Student: How does a binder cover a surface where charged side chains, mostly arginines, lie among aromatic and aliphatic ones? This site belongs to the ribonuclease P protein component of a Chloroflexota bacterium.

The target is: MKRRYRLRKRRDFERLYREGQAYVHPLVVLRVAPNDVGHPRIGITVSRAVGKAVHRNKVKRRLREIMRLRLNQLAPGYDYWLIARPPSAAVSYWALDDAVTSLLQRAGLLYPTFTHEDGHEQHEARA

The starting design, an 83-residue minibinder, is: QEELTEEEKEKNKLQMFIMEAYLWNELEDILEEYRKGKLSKEEVAEEILSIIELYEEVAEELNAEPDPITMEIFESALEEFRQ

In silico complex, binder last:
């Protein structure tokens, strides 16, 4: 994921923590807030209770990939913070993907999209 | 201390979970920067102290106790880098 799309600053995480809207799934929490940069920025935190470093790194890579593949579907102008909960290490990739999709849909921040190059782009925020 | 509803208790528990997870990931990142030679021991100690201070501040705001195991890990790391 390109560096411009990554949340890195503690101040941004603190703002999401204090001001962001939370959406909860047994596998993952999503916190979102508007930003001033006009494109999505994604932060990923994996709970220590998930397990050993190899398992936490796997969950982190999966969540990065899930969000990277959705960059064209995400509402611009929002920061997205995913926090992986302990059960996330024990599930398949697309069980995790389903959880993230559900959270983004509940937030109304996922557009239905073209995932193949069919020649045009449609964006629609989903409730 | 104000009396908390069950909903408020669950919200505070989630908020503590999120902050604990975040700060632990911050510690891992700080230690990795140190291993790469990008931080001095003094800079690492300063960063760990700021983690501890934020954790305590958030716990106080939520009328919660910091997790003793998490706190021990942070404090042990701080002590190692102050030597």
């Amino acid at each position: 994921m390109k560096r411009r799309y990554r949340l890195r600053k503690r101040r941004d995480f603190e703002r999401l923590y204090r001001e962001g809207q939370a959406y909860v799934h047994p596998l993952v929490v999503l916190r979102v807030a508007p930003n001033d940069v006009g494109h999505p920025r994604i932060g990923i935190t994996v709970s220590r209770a998930v397990g050993k470093a190899v398992h936490r790194n796997k969950v982190k890579r999966r969540l990065r990939e899930i969000m990277r593949l959705r960059l064209n579907q995400l509402a611009p102008g929002y920061d997205y913070w995913l926090i992986a909960r302990p059960p996330s290490a024990a599930v398949s990739y697309w069980a995790l993907d389903d959880a993230v999709t559900s959270l983004l849909q509940r937030a109304g921040l996922l557009y239905p999209t073209f995932t193949h190059e069919d020649g045009h782009e449609q964006h629609e925020a989903r409730a | 201390q104000e009396e908390l509803t069950e909903e408020e208790k669950e919200k505070n528990k989630l908020q503590m979970f999120i902050m604990e997870a975040y700060l632990w990931n911050e510690l891992e990142d700080i230690l990795e920067e140190y291993r790469k030679g990008k931080l001095s021991k003094e800079e690492v100690a300063e960063e760990i102290l700021s983690i501890i201070e934020l954790y305590e501040e958030v716990a106080e705001e939520l009328n919660a106790e910091p997790d003793p195991i998490t706190m021990e890990i942070f404090e042990s790391a701080l002590e190692e880098f102050r030597q």

Tutor: It has to reckon with shape, charge and the cost of displacing water. All structures and binding effects here come from computer prediction, not experiment. Each design mutates the parent, the best design so far.

Student: What happens with leucine in place of Tyr22 in the binder's first helix, plus histidine in place of Ser50 in its second?

Tutor: Predicted binding is much weaker. Leu22 keeps the target's Phe13 and Trp81 but exchanges Arg10 for Glu14, while His50 touches Arg10 without serine's hydrogen bonds. Binder Asn25 also loses its hydrogen bond to target Val46. Either mutation could be responsible.

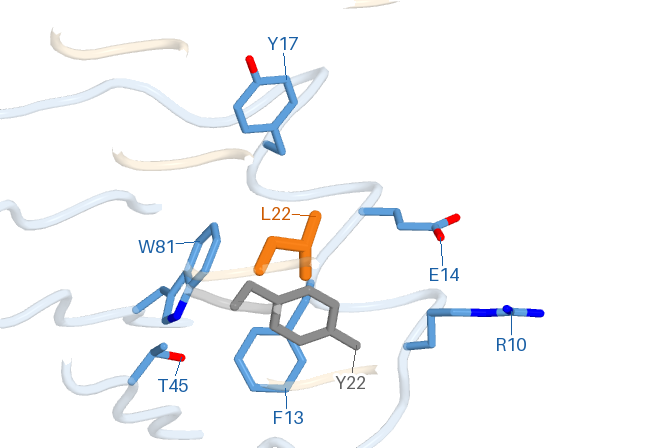
Leucine (orange) in place of Tyr22 (gray), with target residues including Arg10, Phe13 and Trp81 in blue. Dashes in these pictures mark polar contacts in a single prediction; some don't hold up in repeat predictions, and the text doesn't count them.

Student: And tyrosine in place of Leu14, in the first helix?

Tutor: That is predicted to be very damaging. Leucine only grazes the target's Val24 and Val29, and with tyrosine the binder has no reliable placement. Such light contacts don't explain the loss.

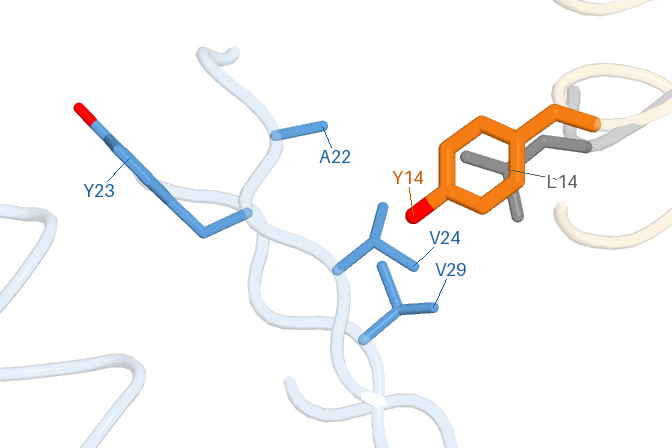
Tyrosine in place of Leu14, near target Val24 and Val29.

Student: What about methionine in place of Gln15, next door?

Tutor: Predicted binding is stronger, and this becomes the parent. Met15 preserves the backbone hydrogen bond and packing with target Tyr17 and adds contact with target Arg31. Its flexible, nonpolar chain may suit the ring and the hydrocarbon stretch of arginine.

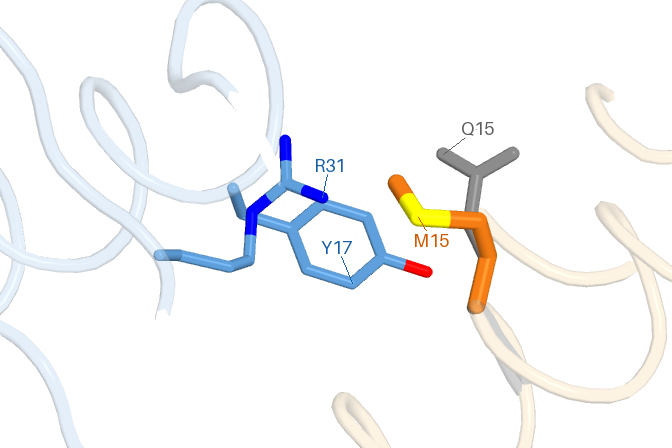
Methionine in place of Gln15, with target Tyr17 and Arg31.

Student: How does isoleucine in place of Ala21 fare, further along that helix?

Tutor: It is predicted to be severely damaging. Alanine's methyl group rests against Ser47 in a target loop. The mutant cannot be placed confidently, perhaps because a branched side chain doesn't fit there.

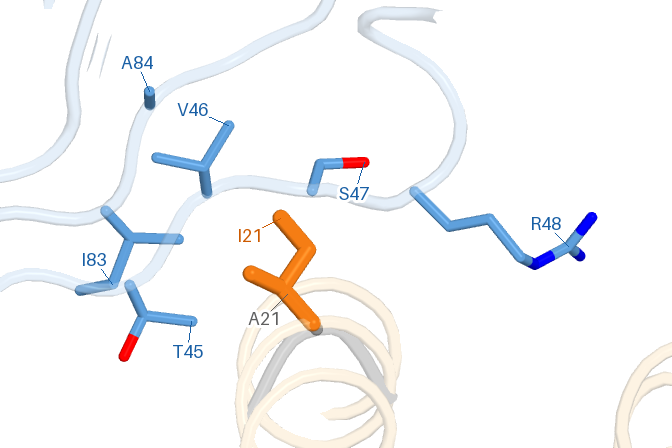
Isoleucine in place of Ala21, overlaid on the parent's pose near target Ser47 and Ile83.

Student: Suppose we put lysine in place of Glu28 in the first helix and tyrosine in place of Val58 in the second?

Tutor: Predicted binding is far weaker, with no dependable bound arrangement. In the parent, Glu28 forms a salt bridge with target Arg56, and Val58 lies against target Tyr17. Lysine could bring repulsion and tyrosine crowding, but their effects aren't separable.

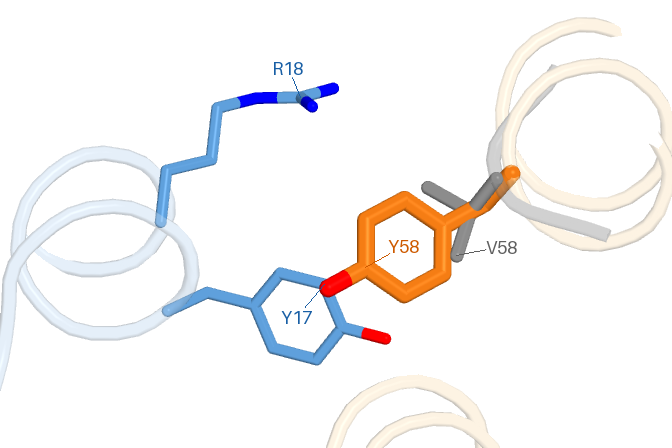
Tyrosine in place of Val58, overlaid on the parent's pose beside target Tyr17 and Arg18.

Student: What does leucine in place of Ala21 do?

Tutor: It makes predicted binding much weaker. As with isoleucine, the binder's position becomes uncertain, suggesting that the space beside target Ser47 excludes bulk wherever the side chain branches.

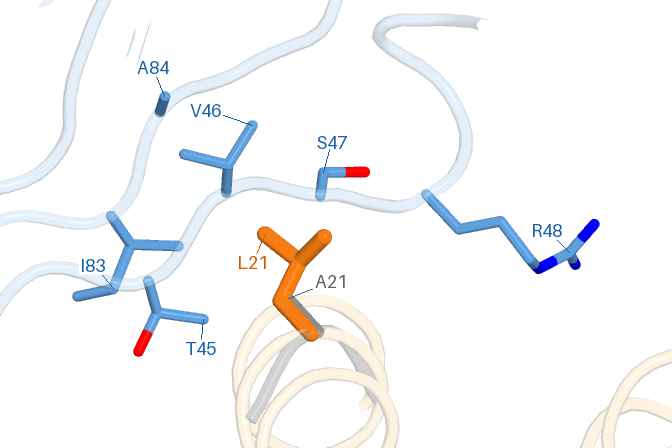
Leucine in place of Ala21, overlaid on the parent's pose near target Ser47 and Ile83.

Student: And glycine in place of Ala21, together with leucine in place of Val58?

Tutor: The pair is predicted to be highly damaging, and no trustworthy complex emerges. Glycine removes the methyl touching target Ser47 and can loosen a helix, while leucine changes the shape offered to target Tyr17. Neither can be blamed alone.

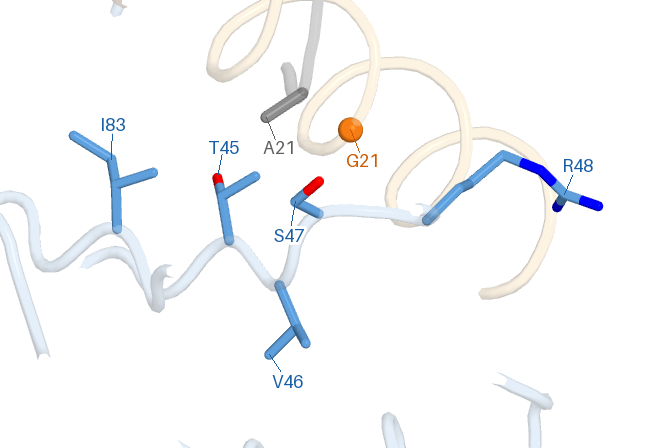
Glycine in place of Ala21, near target Val46 and Ser47.

Student: What about arginine in place of Asn25 in the first helix, with glutamate in place of Asp67 in a loop?

Tutor: Predicted binding is far weaker. Asn25 sits against target Thr45 and hydrogen-bonds to the backbone of Val46, whereas Arg25 merely brushes Thr45. Binder Tyr22 also loses target Arg10. Neither residue at binder position 67 makes steady contact, so I suspect the loss of the short amide, though it isn't isolated.

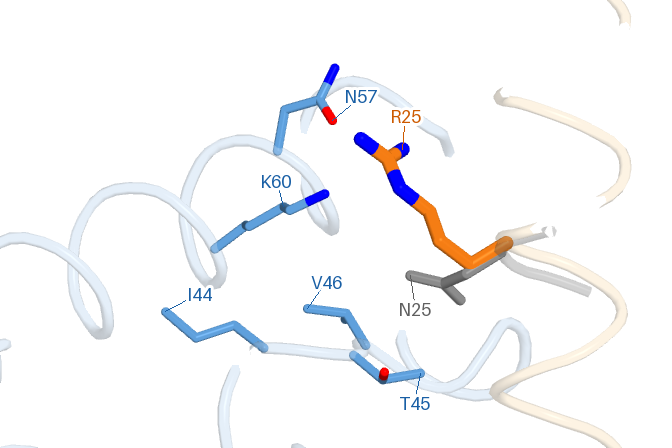
Arginine in place of Asn25, with target Thr45, Val46 and Lys60.

Student: How about asparagine in place of Val58?

Tutor: Predicted binding is weaker. The polar amide hardly reaches target Tyr17, where valine packs, and that may be the cost. New salt bridges from binder Glu28 and Glu47 to target Arg48 and Arg10, respectively, don't compensate.

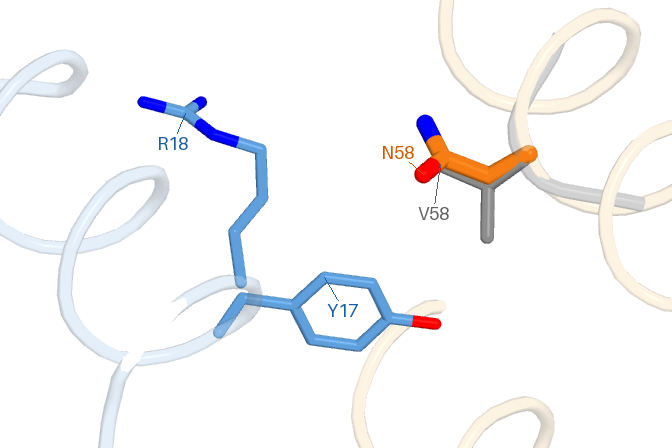
Asparagine in place of Val58, beside target Tyr17 and Arg18.

Student: What follows from aspartate in place of Trp24, in the first helix?

Tutor: It is predicted to be tolerated, with about the same binding, so the parent stays. Aspartate keeps tryptophan's contact with target Arg48 and adds a salt bridge to it. Charge pairing plausibly makes up for the missing ring.

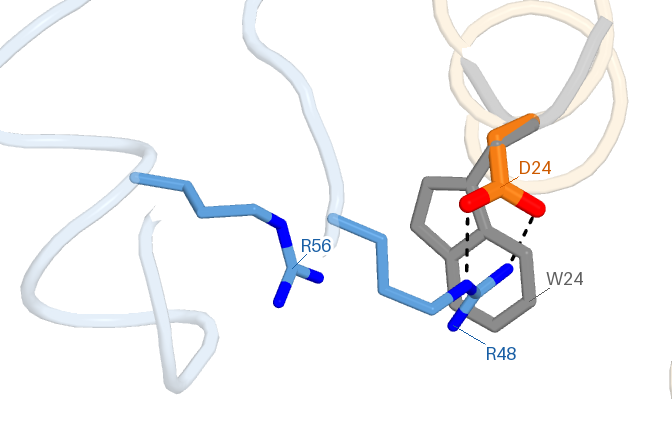
Aspartate in place of Trp24, with target Arg48 and Arg56.

Student: And histidine in place of Met19, on the same helix?

Tutor: Much weaker binding is predicted. Methionine leans on target Tyr17, while the histidine design has no convincing placement. A rigid, more polar ring may be unable to copy that packing.

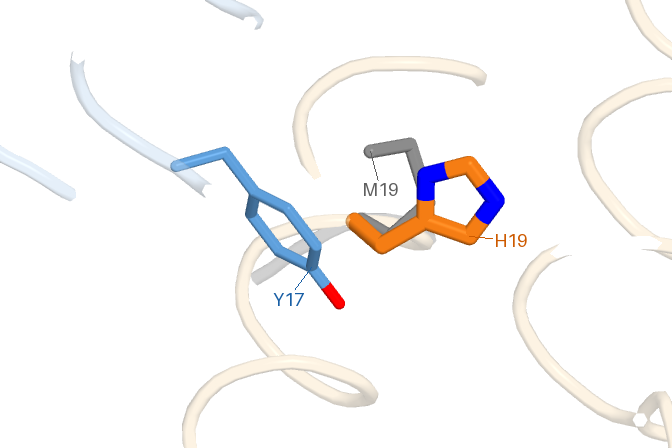
Histidine in place of Met19, overlaid on the parent's pose beside target Tyr17.

Student: What happens with leucine in place of Glu28?

Tutor: That is predicted to be very damaging. The salt bridge to target Arg56 gives way to a faint touch. Since this mutation comes alone, it points more directly to the value of a negative charge here.

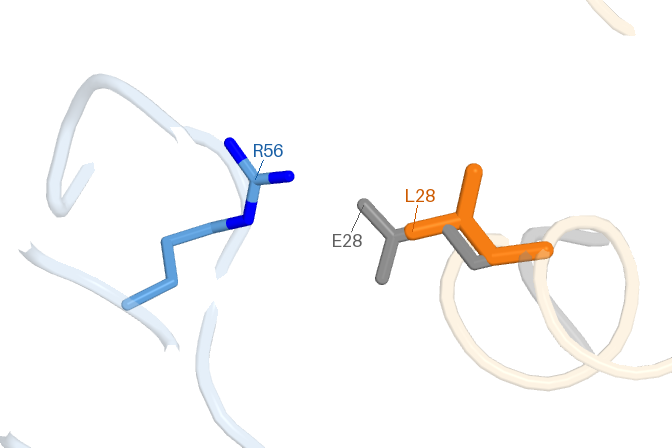
Leucine in place of Glu28, near target Arg56.

Student: How does tyrosine in place of Leu54 do, in the second helix?

Tutor: Predicted binding is far weaker. Tyrosine keeps leucine's contact with target Glu14 and adds Arg10, but binder Met15 loses target Arg31. The larger ring may shift the binder, although the contacts hardly explain so large a drop.

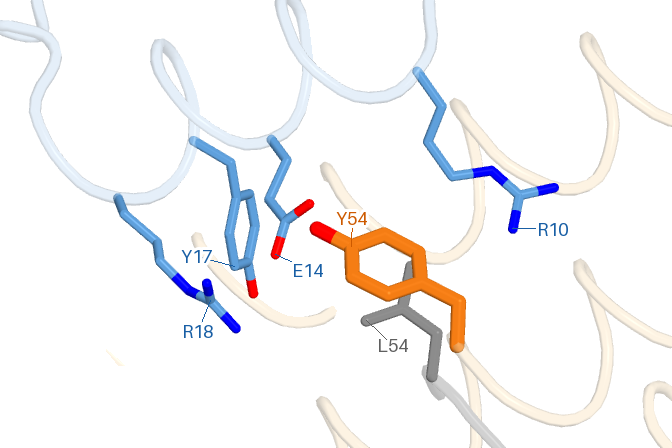
Tyrosine in place of Leu54, with target Arg10 and Glu14.

Student: What about leucine in place of Glu26 in the first helix, with arginine in place of Leu54?

Tutor: Together they are predicted to be advantageous, and both join Met15 in the parent. Leu26 replaces a salt bridge to target Arg10 with packing, while Arg54 turns packing against target Glu14 into a salt bridge. Binder Glu28 also pairs with target Arg48, and binder Val58 leaves target Tyr17. Matching Glu14's charge may help, but neither mutation earns separate credit.

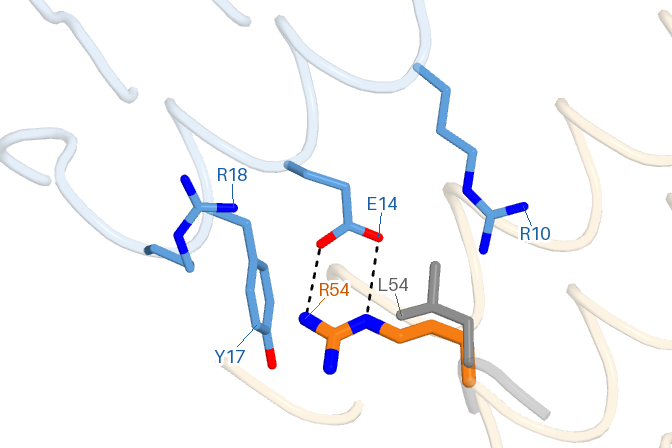
Arginine in place of Leu54, with target Arg10, Glu14 and Tyr17.

Student: And aspartate in place of Glu47, in the second helix?

Tutor: Predicted binding is essentially unchanged, and the parent keeps glutamate. Glu47 only skims target Arg10, and the shorter aspartate makes no lasting contact. The bridge from binder Glu28 to target Arg48 disappears without evident cost.

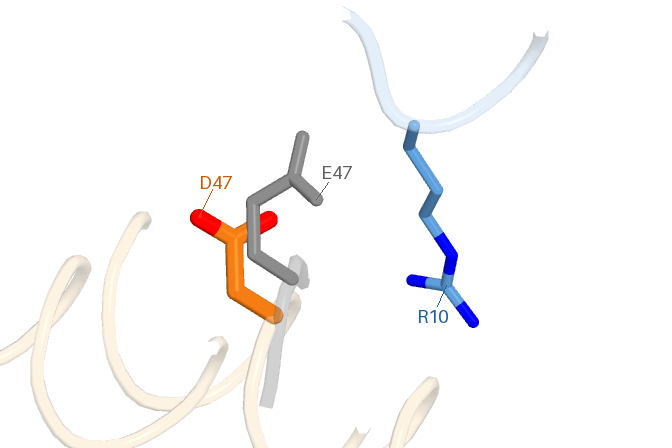
Aspartate in place of Glu47, near target Arg10.

Student: What does phenylalanine in place of Trp24 give?

Tutor: Predicted binding is stronger, so it is carried forward. Phenylalanine keeps target Arg48 and also lies against Arg56. Binder Asn25 gains a hydrogen bond to target Lys60. Target Arg48 swaps its salt bridge from binder Glu28 to Asp67 and meets Ile69 of the third helix. The smaller ring may let these neighbours settle closer.

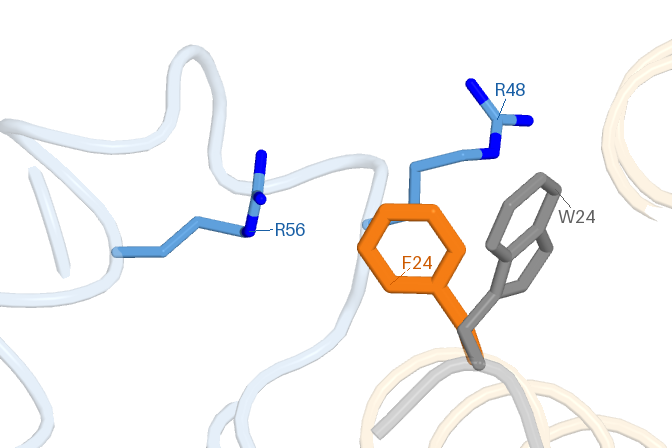
Phenylalanine in place of Trp24, with target Arg48 and Arg56.

Student: Which design is best overall?

Tutor: This one, carrying Met15, Phe24, Leu26 and Arg54. Its predicted binding is far stronger than the starting design's, and its interface is modelled confidently.

Its sequence is: QEELTEEEKEKNKLMMFIMEAYLFNLLEDILEEYRKGKLSKEEVAEEILSIIERYEEVAEELNAEPDPITMEIFESALEEFRQ

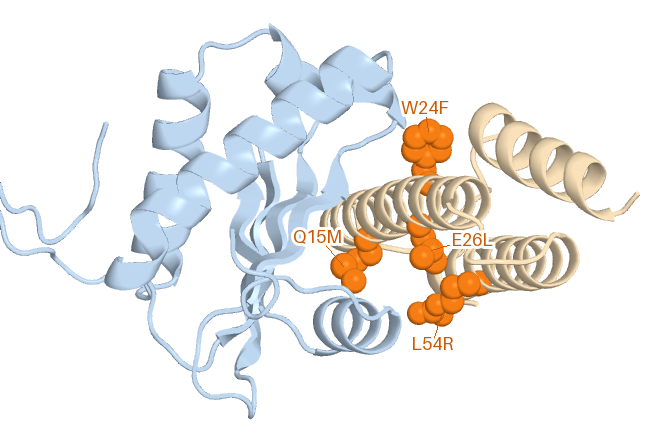
The final complex, with the target pale blue, the binder pale orange and side chains that differ from the start as orange spheres.

Student: So what does this target want from a binder?

Tutor: The predictions favor a first helix with a largely nonpolar face. Binder Met15, Ile18 and Met19 gather around target Tyr17, binder Tyr22 meets target Arg10, Phe13 and Trp81, and binder Phe17 covers target Ile83 and Pro86, though Phe17 and Ile18 are never varied. Alanine suits position 21, against target Ser47, and asparagine at 25 reaches the target's backbone.

Around that face, they favor glutamate at 28 for target Arg56 and a compact aromatic ring at 24 against target Arg48 and Arg56. Leucine at 26 and arginine at 54 are favored as a pair, facing target Arg10 and Glu14, while binder Ser50 hydrogen-bonds to Arg10. In the binder, they argue against bulk at 21, tyrosine at 14 or 54, histidine at 19, asparagine at 58 and losing the negative charge at 28.